# Reshaping a nanobody against a plastocyanin-like domain

We began with a nanobody set against a plastocyanin-like domain-containing protein from Janthinobacterium. Every structure was computed, and every effect on binding was estimated from those models rather than measured.

Target: MALAIAQRKIADKPLTVRIKQHDTITLDWTTDEIVNIHLHGYDQLLTVKPGETNAMRINAAVQGRFPVSAHGYGAQAEGKGKQHKHHRETPLMYLEVLPR

Starting nanobody: QVQLVETGGGLVQPGGSLKLSCAASGSIGSFAVVGWYRQAPGKQRELVATMNSRGYTYSEDSVKGRFTISRDNAKNTVYLQMNSLKPEDTAVYYCNARGYGGTGEQYWGQGTQVTVSS

Predicted structure:
């Protein structure tokens, strides 16, 4: 599934991707600026570089609704200086794993 | 349909400079990301530098501080200023433009050869 981050959001609104427990899914990320993303619940961390497609592969063993959040953009994502201390990050999307 | 045409490649000595140009047949301001890639003989194509529609740039560590991406929206042209060239910079350089969204259009130029040799 292709997911494009532009201007620090996806498709101008939060997106929910729904799958069933024990499904396998690949999220193919692109971006317009370098960004570090985190899928909560599955502890998947990914750096997405502009001009590349970076794959996030999930085996959905656990039911629930899990945010995907950005932990830094630009210089913060490149590891320059102190990590940005925003505690109120809006999720880019949610992965929802439903009962089979 | 958008066409991209690269120019400015050539033979240069180590330590030299070149400026590549990428002329677009459409508005470059309509793309989410414009960028430069390179492919050396026997290697996979690799990212060099990008610029998004707001002017944010990214460059790979191997070229950071030596190469600068820029653009002129009035001329629909993207540039790559390459300084302090090394033999390992020898490659075909490709211009790329990507649209918005997960189904965004992607366009490639035909490439321009850069050879860094004494």
């Amino acid at each position: 599934m292709a997911l494009a981050i532009a201007q620090r959001k996806i498709a101008d609104k939060p997106l929910t991707v729904r799958i069933k427990q024990h499904d396998t899914i690949t999220l193919d990320w692109t971006t317009d600026e370098i960004v570090n993303i985190h899928l909560h619940g599955y502890d998947q961390l990914l750096t997405v570089k502009p001009g590349e497609t970076n794959a996030m592969r999930i085996n959905a063993a656990v039911q629930g609704r899990f945010p995907v959040s950005a932990h830094g953009y630009g210089a913060q994502a490149e590891g320059k200086g102190k990590q940005h201390k925003h505690h109120r990050e809006t999720p880019l999307m949610y992965l929802e794993v439903l009962p089979r | 349909q958008v066409q991209l045409v690269e120019t400015g490649g050539g033979l240069v000595q180590p330590g030299g400079s070149l400026k590549l140009s990428c002329a677009a047949s459409g508005s470059i301001g309509s793309f989410a990301v414009v960028g430069w890639y390179r492919q050396a003989p026997g290697k996979q194509r690799e990212l060099v530098a990008t610029m998004n529609s707001r002017g944010y740039t990214y460059s790979e560590d191997s070229v950071k501080g030596r190469f600068t991406i820029s653009r002129d929206n009035a001329k629909n042209t993207v540039y790559l200023q390459m300084n302090s060239l090394k033999p390992e910079d020898t490659a075909v350089y490709y211009c790329n433009a990507r649209g918005y969204g997960g189904t965004g259009e992607q366009y490639w130029g035909q490439g321009t050869q850069v050879t860094v040799s004494s």

Numbering ran sequentially along each chain, not by an antibody scheme.

The nanobody sat mainly on target loops. In its CDR2, Thr50 rested on target Pro50, Asn52 hydrogen-bonded to the backbone of target Asp32, and Tyr58 lay against target Ile34, Lys49, Pro50 and Glu78. CDR1 and CDR3 added packing. From the framework, Tyr37 hydrogen-bonded to the backbone of target Gly51, while Glu60 and Lys64 formed salt bridges with target Lys49 and Glu78, respectively.

Each mutant was built on the best design so far, the template, and compared with it.

## 1. R98G/Y100N

In CDR3, Arg98 packed against target Gly51, and Tyr100 against target Ala6. Should the binder carry R98G/Y100N, its affinity was predicted to fall. The mutant could not be placed reliably, perhaps because two large side chains had shrunk at once. The template stayed.

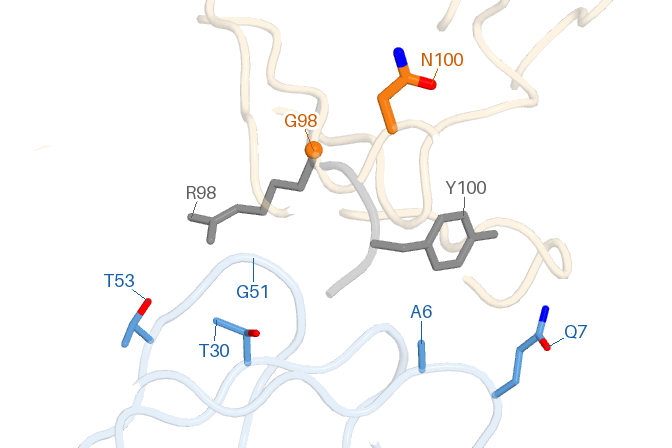
R98G/Y100N laid onto the template's pose near target Ala6 and Gly51, with old side chains gray, new ones orange and target residues blue. These views use one predicted model apiece and draw its polar contacts as dashes; only those that persist from model to model count as bonds in the text.

## 2. R54Q/Y56R

In CDR2, Arg54 had no steady partner, and Tyr56 only grazed target Glu33. There was reason to expect stronger binding from R54Q/Y56R, and it became the template. Gln54 brushed target Gln7, while Arg56 formed a salt bridge with Glu33. That pairing plausibly outweighed repulsion from nearby target Arg8, though neither mutation was tested alone.

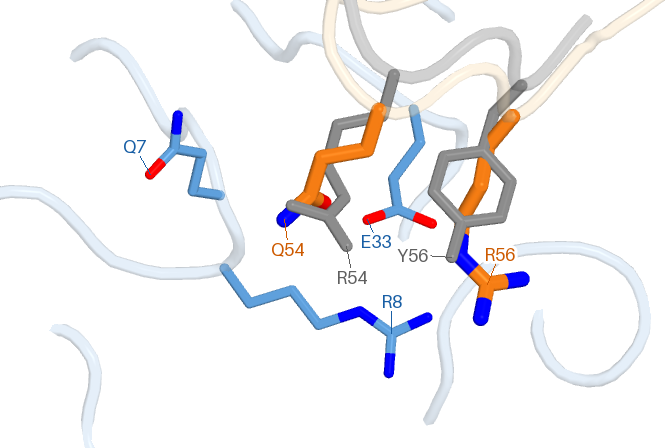
R54Q/Y56R with target Gln7, Arg8 and Glu33.

## 3. T50W/Y58W

The binder's Thr50 and Tyr58 shared target Pro50, with Tyr58 also covering target Ile34, Lys49 and Glu78. Against the template, T50W/Y58W was predicted to make a far poorer binder. No dependable pose emerged; two tryptophans may have crowded this patch. We kept the template.

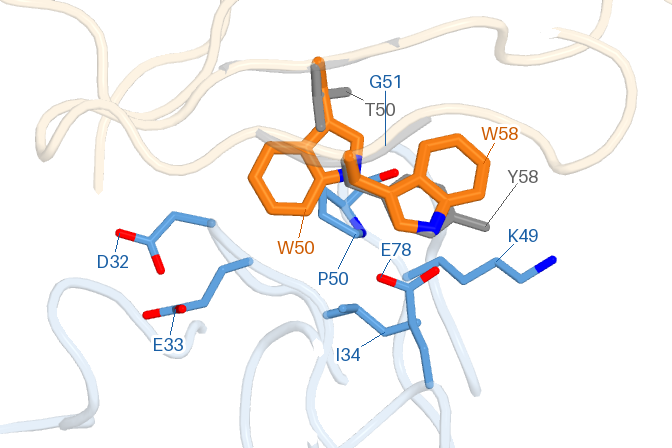
T50W/Y58W laid onto the template's pose by target Ile34, Lys49, Pro50 and Glu78.

## 4. T50I/G101N

Thr50 rested on target Pro50, while Gly101 in CDR3 skimmed target Ala4. The computed effect of T50I/G101N on binding was a large reduction, so it was dropped. Its placement was uncertain. Both mutations added bulk, possibly where there was little room, but either could have been responsible.

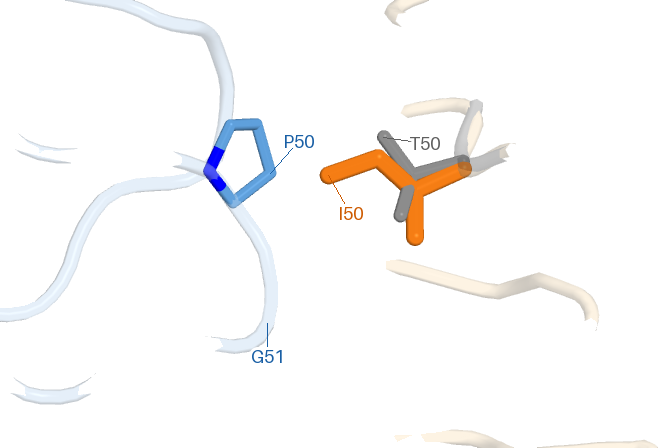
T50I laid onto the template's pose beside target Pro50 and Gly51.

## 5. R56W/Y58W

Arg56 paired with target Glu33, and Tyr58 covered the patch around target Ile34 and Pro50. In the R56W/Y58W mutant, modelled recognition was much poorer than in the template, which we retained. No convincing complex formed. Tryptophan could not supply the salt bridge, and its larger ring may have fitted badly in place of Tyr58.

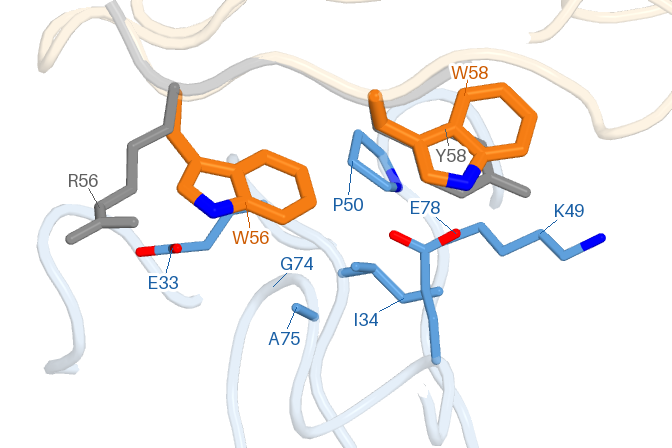
R56W/Y58W laid onto the template's pose near target Glu33, Ile34 and Pro50.

## 6. A32M/V33L

In CDR1, Ala32 lightly touched target Asp32, and Val33 packed against it. With A32M/V33L, affinity was predicted to rise, and this mutant became the template. Met32 now packed on Asp32, while Leu33 reached both Asp32 and target Pro50. The longer hydrophobic side chains probably filled spare space, although their shares could not be separated.

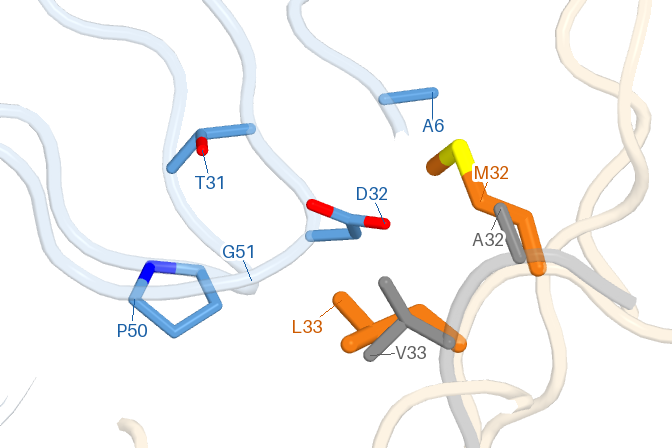
A32M/V33L with target Thr31, Asp32 and Pro50.

## 7. R56N/Y58R

Here the changes fell on Arg56, the partner of target Glu33, and Tyr58, which lay across target Ile34, Lys49, Pro50 and Glu78. There was reason to expect much weaker binding from R56N/Y58R. The model settled on no clear pose. Losing a salt bridge and an aromatic face, while bringing positive charge toward Lys49, may all have contributed. The template stood.

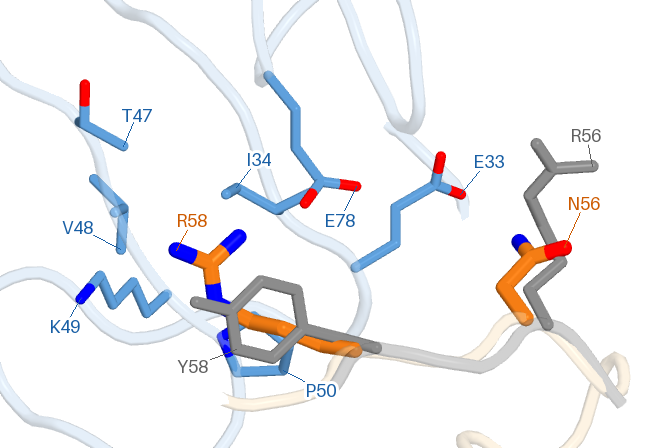
R56N/Y58R laid onto the template's pose by target Glu33, Ile34, Lys49 and Glu78.

## 8. L33P/R98H

Leu33 packed against target Asp32 and Pro50; Arg98 by now only grazed target Thr30. Against the template, L33P/R98H was predicted to leave a much poorer binder, and we set it aside. Its position was unresolved. Proline may have distorted CDR1 and surrendered leucine's reach, though histidine's part remained unknown.

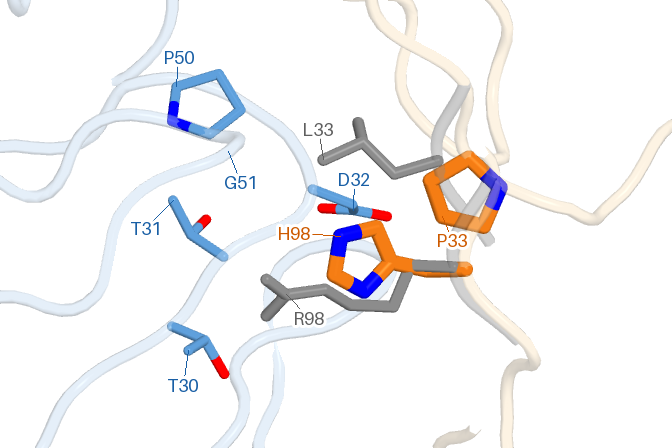
L33P/R98H laid onto the template's pose near target Thr30, Asp32 and Pro50.

## 9. N52Y/R56N

Asn52 hydrogen-bonded to the backbone of target Asp32, and Arg56 paired with neighboring target Glu33. The predicted effect of N52Y/R56N was a steep reduction in binding, leaving the template in place. No trustworthy pose was found, plausibly because both polar links to this acidic loop were disturbed together.

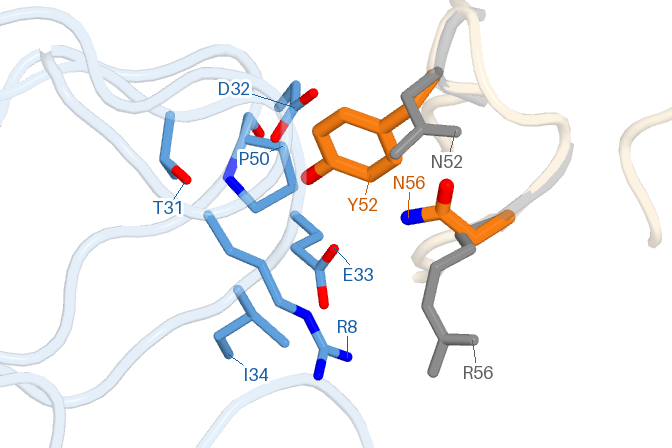
N52Y/R56N laid onto the template's pose at target Asp32 and Glu33.

## 10. T50R

This time the binder's Thr50, resting on target Pro50, changed alone. In the T50R mutant, computed recognition was far poorer than in the template, which we kept. It had no reliable placement. Together with the tryptophan and isoleucine mutants, this suggested a snug site with little room beyond threonine.

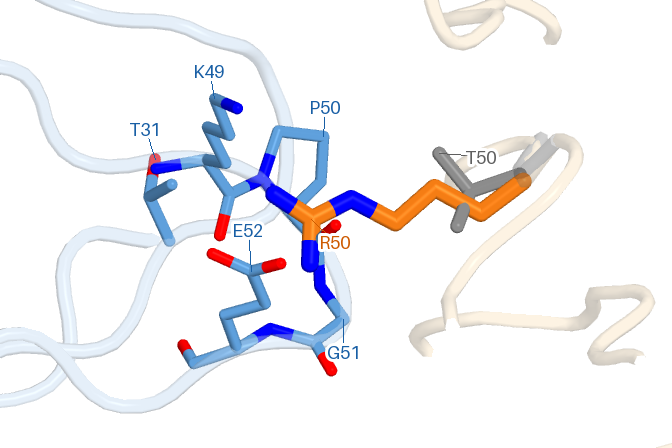
T50R laid onto the template's pose near target Lys49, Pro50 and Gly51.

## 11. Y58I

Tyr58, spanning target Ile34, Lys49, Pro50 and Glu78, also changed alone. Should the binder carry Y58I, its affinity was predicted to fall sharply. The pose became uncertain, and the template stayed. Hydrophobicity alone apparently did not suffice: tyrosine's flat ring and hydroxyl may suit this partly greasy, partly charged patch.

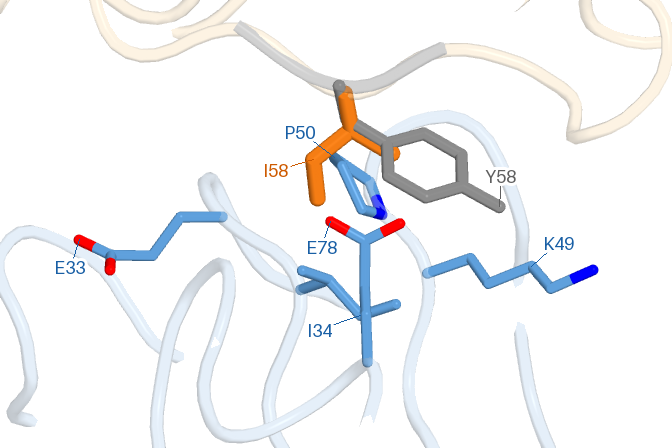
Y58I laid onto the template's pose by target Ile34, Lys49, Pro50 and Glu78.

## 12. S53H/R56W

In CDR2, Ser53 brushed target Gln7, while Arg56 held target Glu33. There was reason to expect far weaker binding from S53H/R56W, so it was discarded. No clear complex emerged. The starting design had docked with tyrosine at position 56, so the missing salt bridge was probably not the whole story; crowding may have contributed.

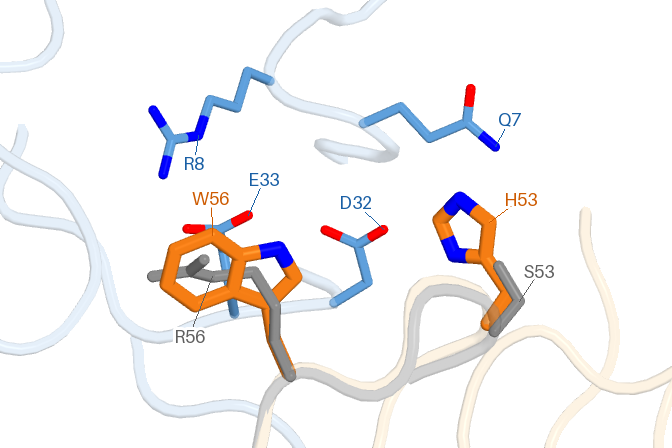
S53H/R56W laid onto the template's pose near target Gln7, Arg8 and Glu33.

## 13. Q54D/Y58M

Gln54 lightly touched target Gln7, and Tyr58 covered the patch around target Pro50. Against the template, Q54D/Y58M was predicted to make a far poorer binder, and it was not kept. Its pose was doubtful. Methionine, like isoleucine, lacked the ring, a likely explanation, though the added negative charge could also have mattered.

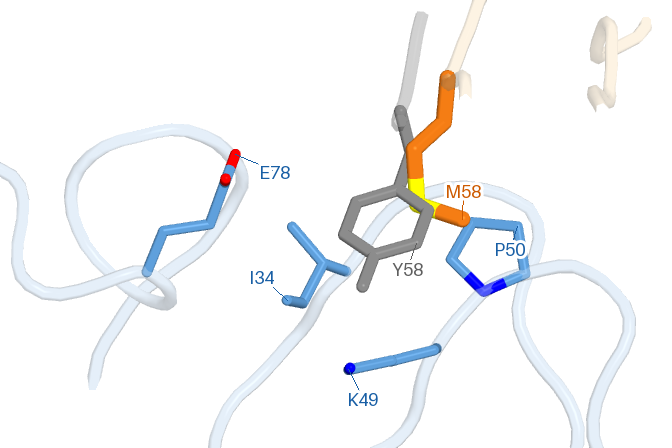
Y58M with target Ile34, Lys49, Pro50 and Glu78.

## 14. L33Y

Back in CDR1, Leu33 packed on target Asp32 and Pro50. The computed effect of L33Y on binding was an improvement, making it the template. Tyr33 packed on target Thr31 and Asp32 and hydrogen-bonded to the backbone of target Gly51. It seemed to tie two target loops together in a way leucine could not.

Its neighbors adjusted too. Met32 reached target Ala4, Ser53 hydrogen-bonded to target Gln7, and Asn52 shifted its bond from the backbone of Asp32 to the side chain. Tyr37 lost its packing on Gly51 but kept its hydrogen bond.

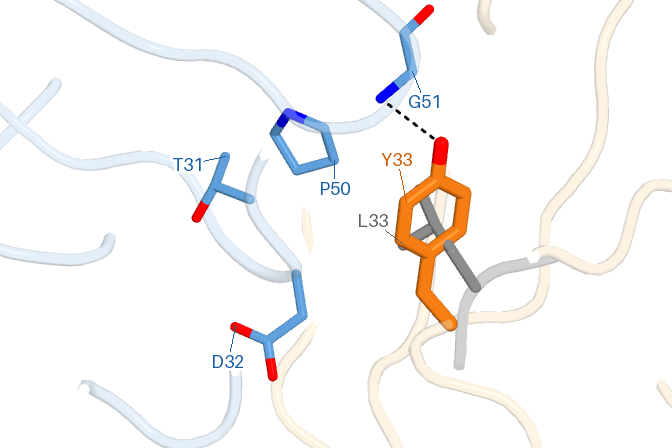
L33Y with target Thr31, Asp32, Pro50 and Gly51.

## 15. Y33D/G101W

Tyr33 linked target Thr31 and Asp32 with Gly51, while Gly101 skimmed target Ala4 and Thr30. In the Y33D/G101W mutant, predicted recognition was much poorer than in the template, which we retained. It could not be positioned with confidence. Aspartate removed the ring and may have repelled Asp32, while tryptophan may have crowded CDR3.

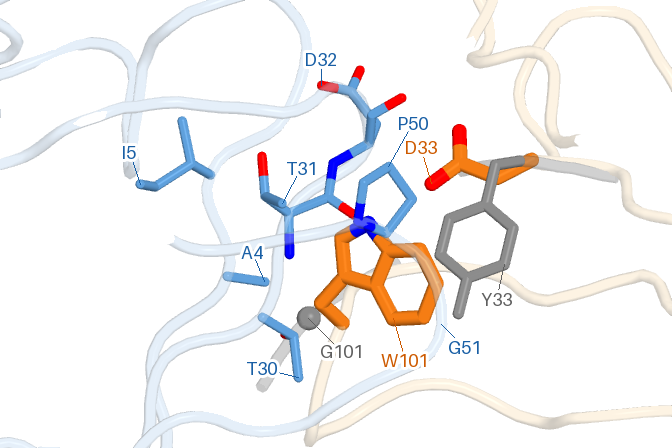
Y33D/G101W laid onto the template's pose near target Ala4, Thr30, Asp32 and Gly51.

## 16. Y100K/G102I

Tyr100 packed on target Ala6 and hydrogen-bonded to target Gln7; Gly102 grazed target Ala2, Leu3, Ala4 and Thr30. With Y100K/G102I, affinity was predicted to fall, so the template stayed. Lys100 found no steady partner, Ile102 packed on Ala2, and Met32 lost Ala4. The new packing apparently did not repay those losses.

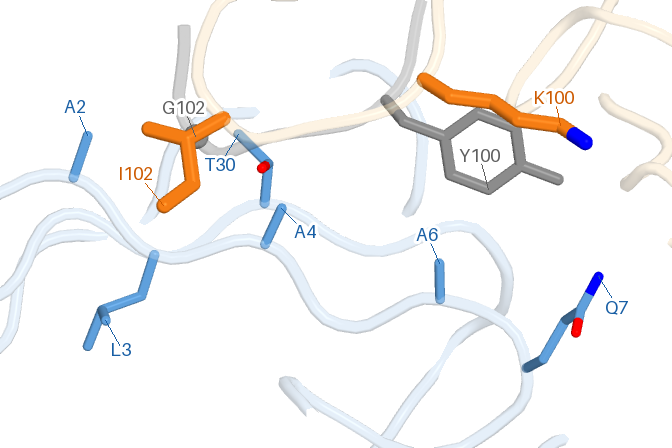
Y100K/G102I with target Ala2, Ala4, Ala6 and Gln7.

## 17. M32Y/T103R

Met32 packed against target Ala4, Ala6 and Thr31, and Thr103 in CDR3 brushed target Ala2. There was reason to expect much weaker binding from M32Y/T103R, and it was dropped.

Yet Tyr32 packed extensively and hydrogen-bonded to target Ile5, Thr30 and Thr31. Arg103 found no steady partner. Meanwhile, Tyr33 lost its packing on target Asp32, Tyr37 its bond to target Gly51, and Arg98 its packing on Thr30. The ring may have displaced its neighbors, but these contacts did not fully explain so large a drop.

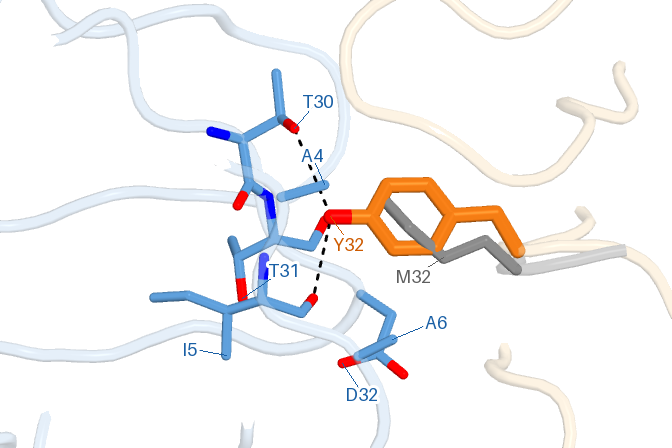
M32Y with target Ile5, Ala6, Thr30, Thr31 and Asp32.

## What the predictions favored

The best design was mutant 14, carrying A32M/V33Y/R54Q/Y56R relative to the start. It was predicted to bind far better than the starting nanobody, with a moderately confident interface.

Final nanobody: QVQLVETGGGLVQPGGSLKLSCAASGSIGSFMYVGWYRQAPGKQRELVATMNSQGRTYSEDSVKGRFTISRDNAKNTVYLQMNSLKPEDTAVYYCNARGYGGTGEQYWGQGTQVTVSS

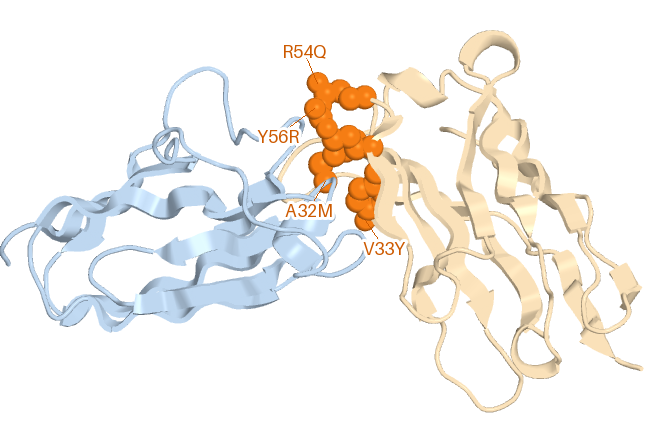
The final complex, target pale blue and binder pale orange, with the side chains changed from the start as orange spheres.

In CDR1, the predictions favored flexible, hydrophobic methionine at position 32 against target Ala4, Ala6 and Thr31, and tyrosine at 33, reaching from target Asp32 to the Gly51 backbone. Framework Tyr37 held that same backbone, and Lys64 paired with target Glu78.

In CDR2, they favored small Thr50 and aromatic Tyr58 around target Pro50. Polar side chains suited the rest: Asn52 for target Asp32, Ser53 and Gln54 for target Gln7, and positive Arg56 for target Glu33. In CDR3, they favored keeping Arg98 on target Thr30, and Tyr100 on target Ala6 and Gln7.

They argued most clearly against enlarging binder position 50 or replacing Tyr58. With less certainty, since these mutations came in pairs, they also disfavored losing Asn52, Arg56 or Tyr100, placing proline or aspartate at 33, adding a ring at 32, and enlarging the CDR3 glycines.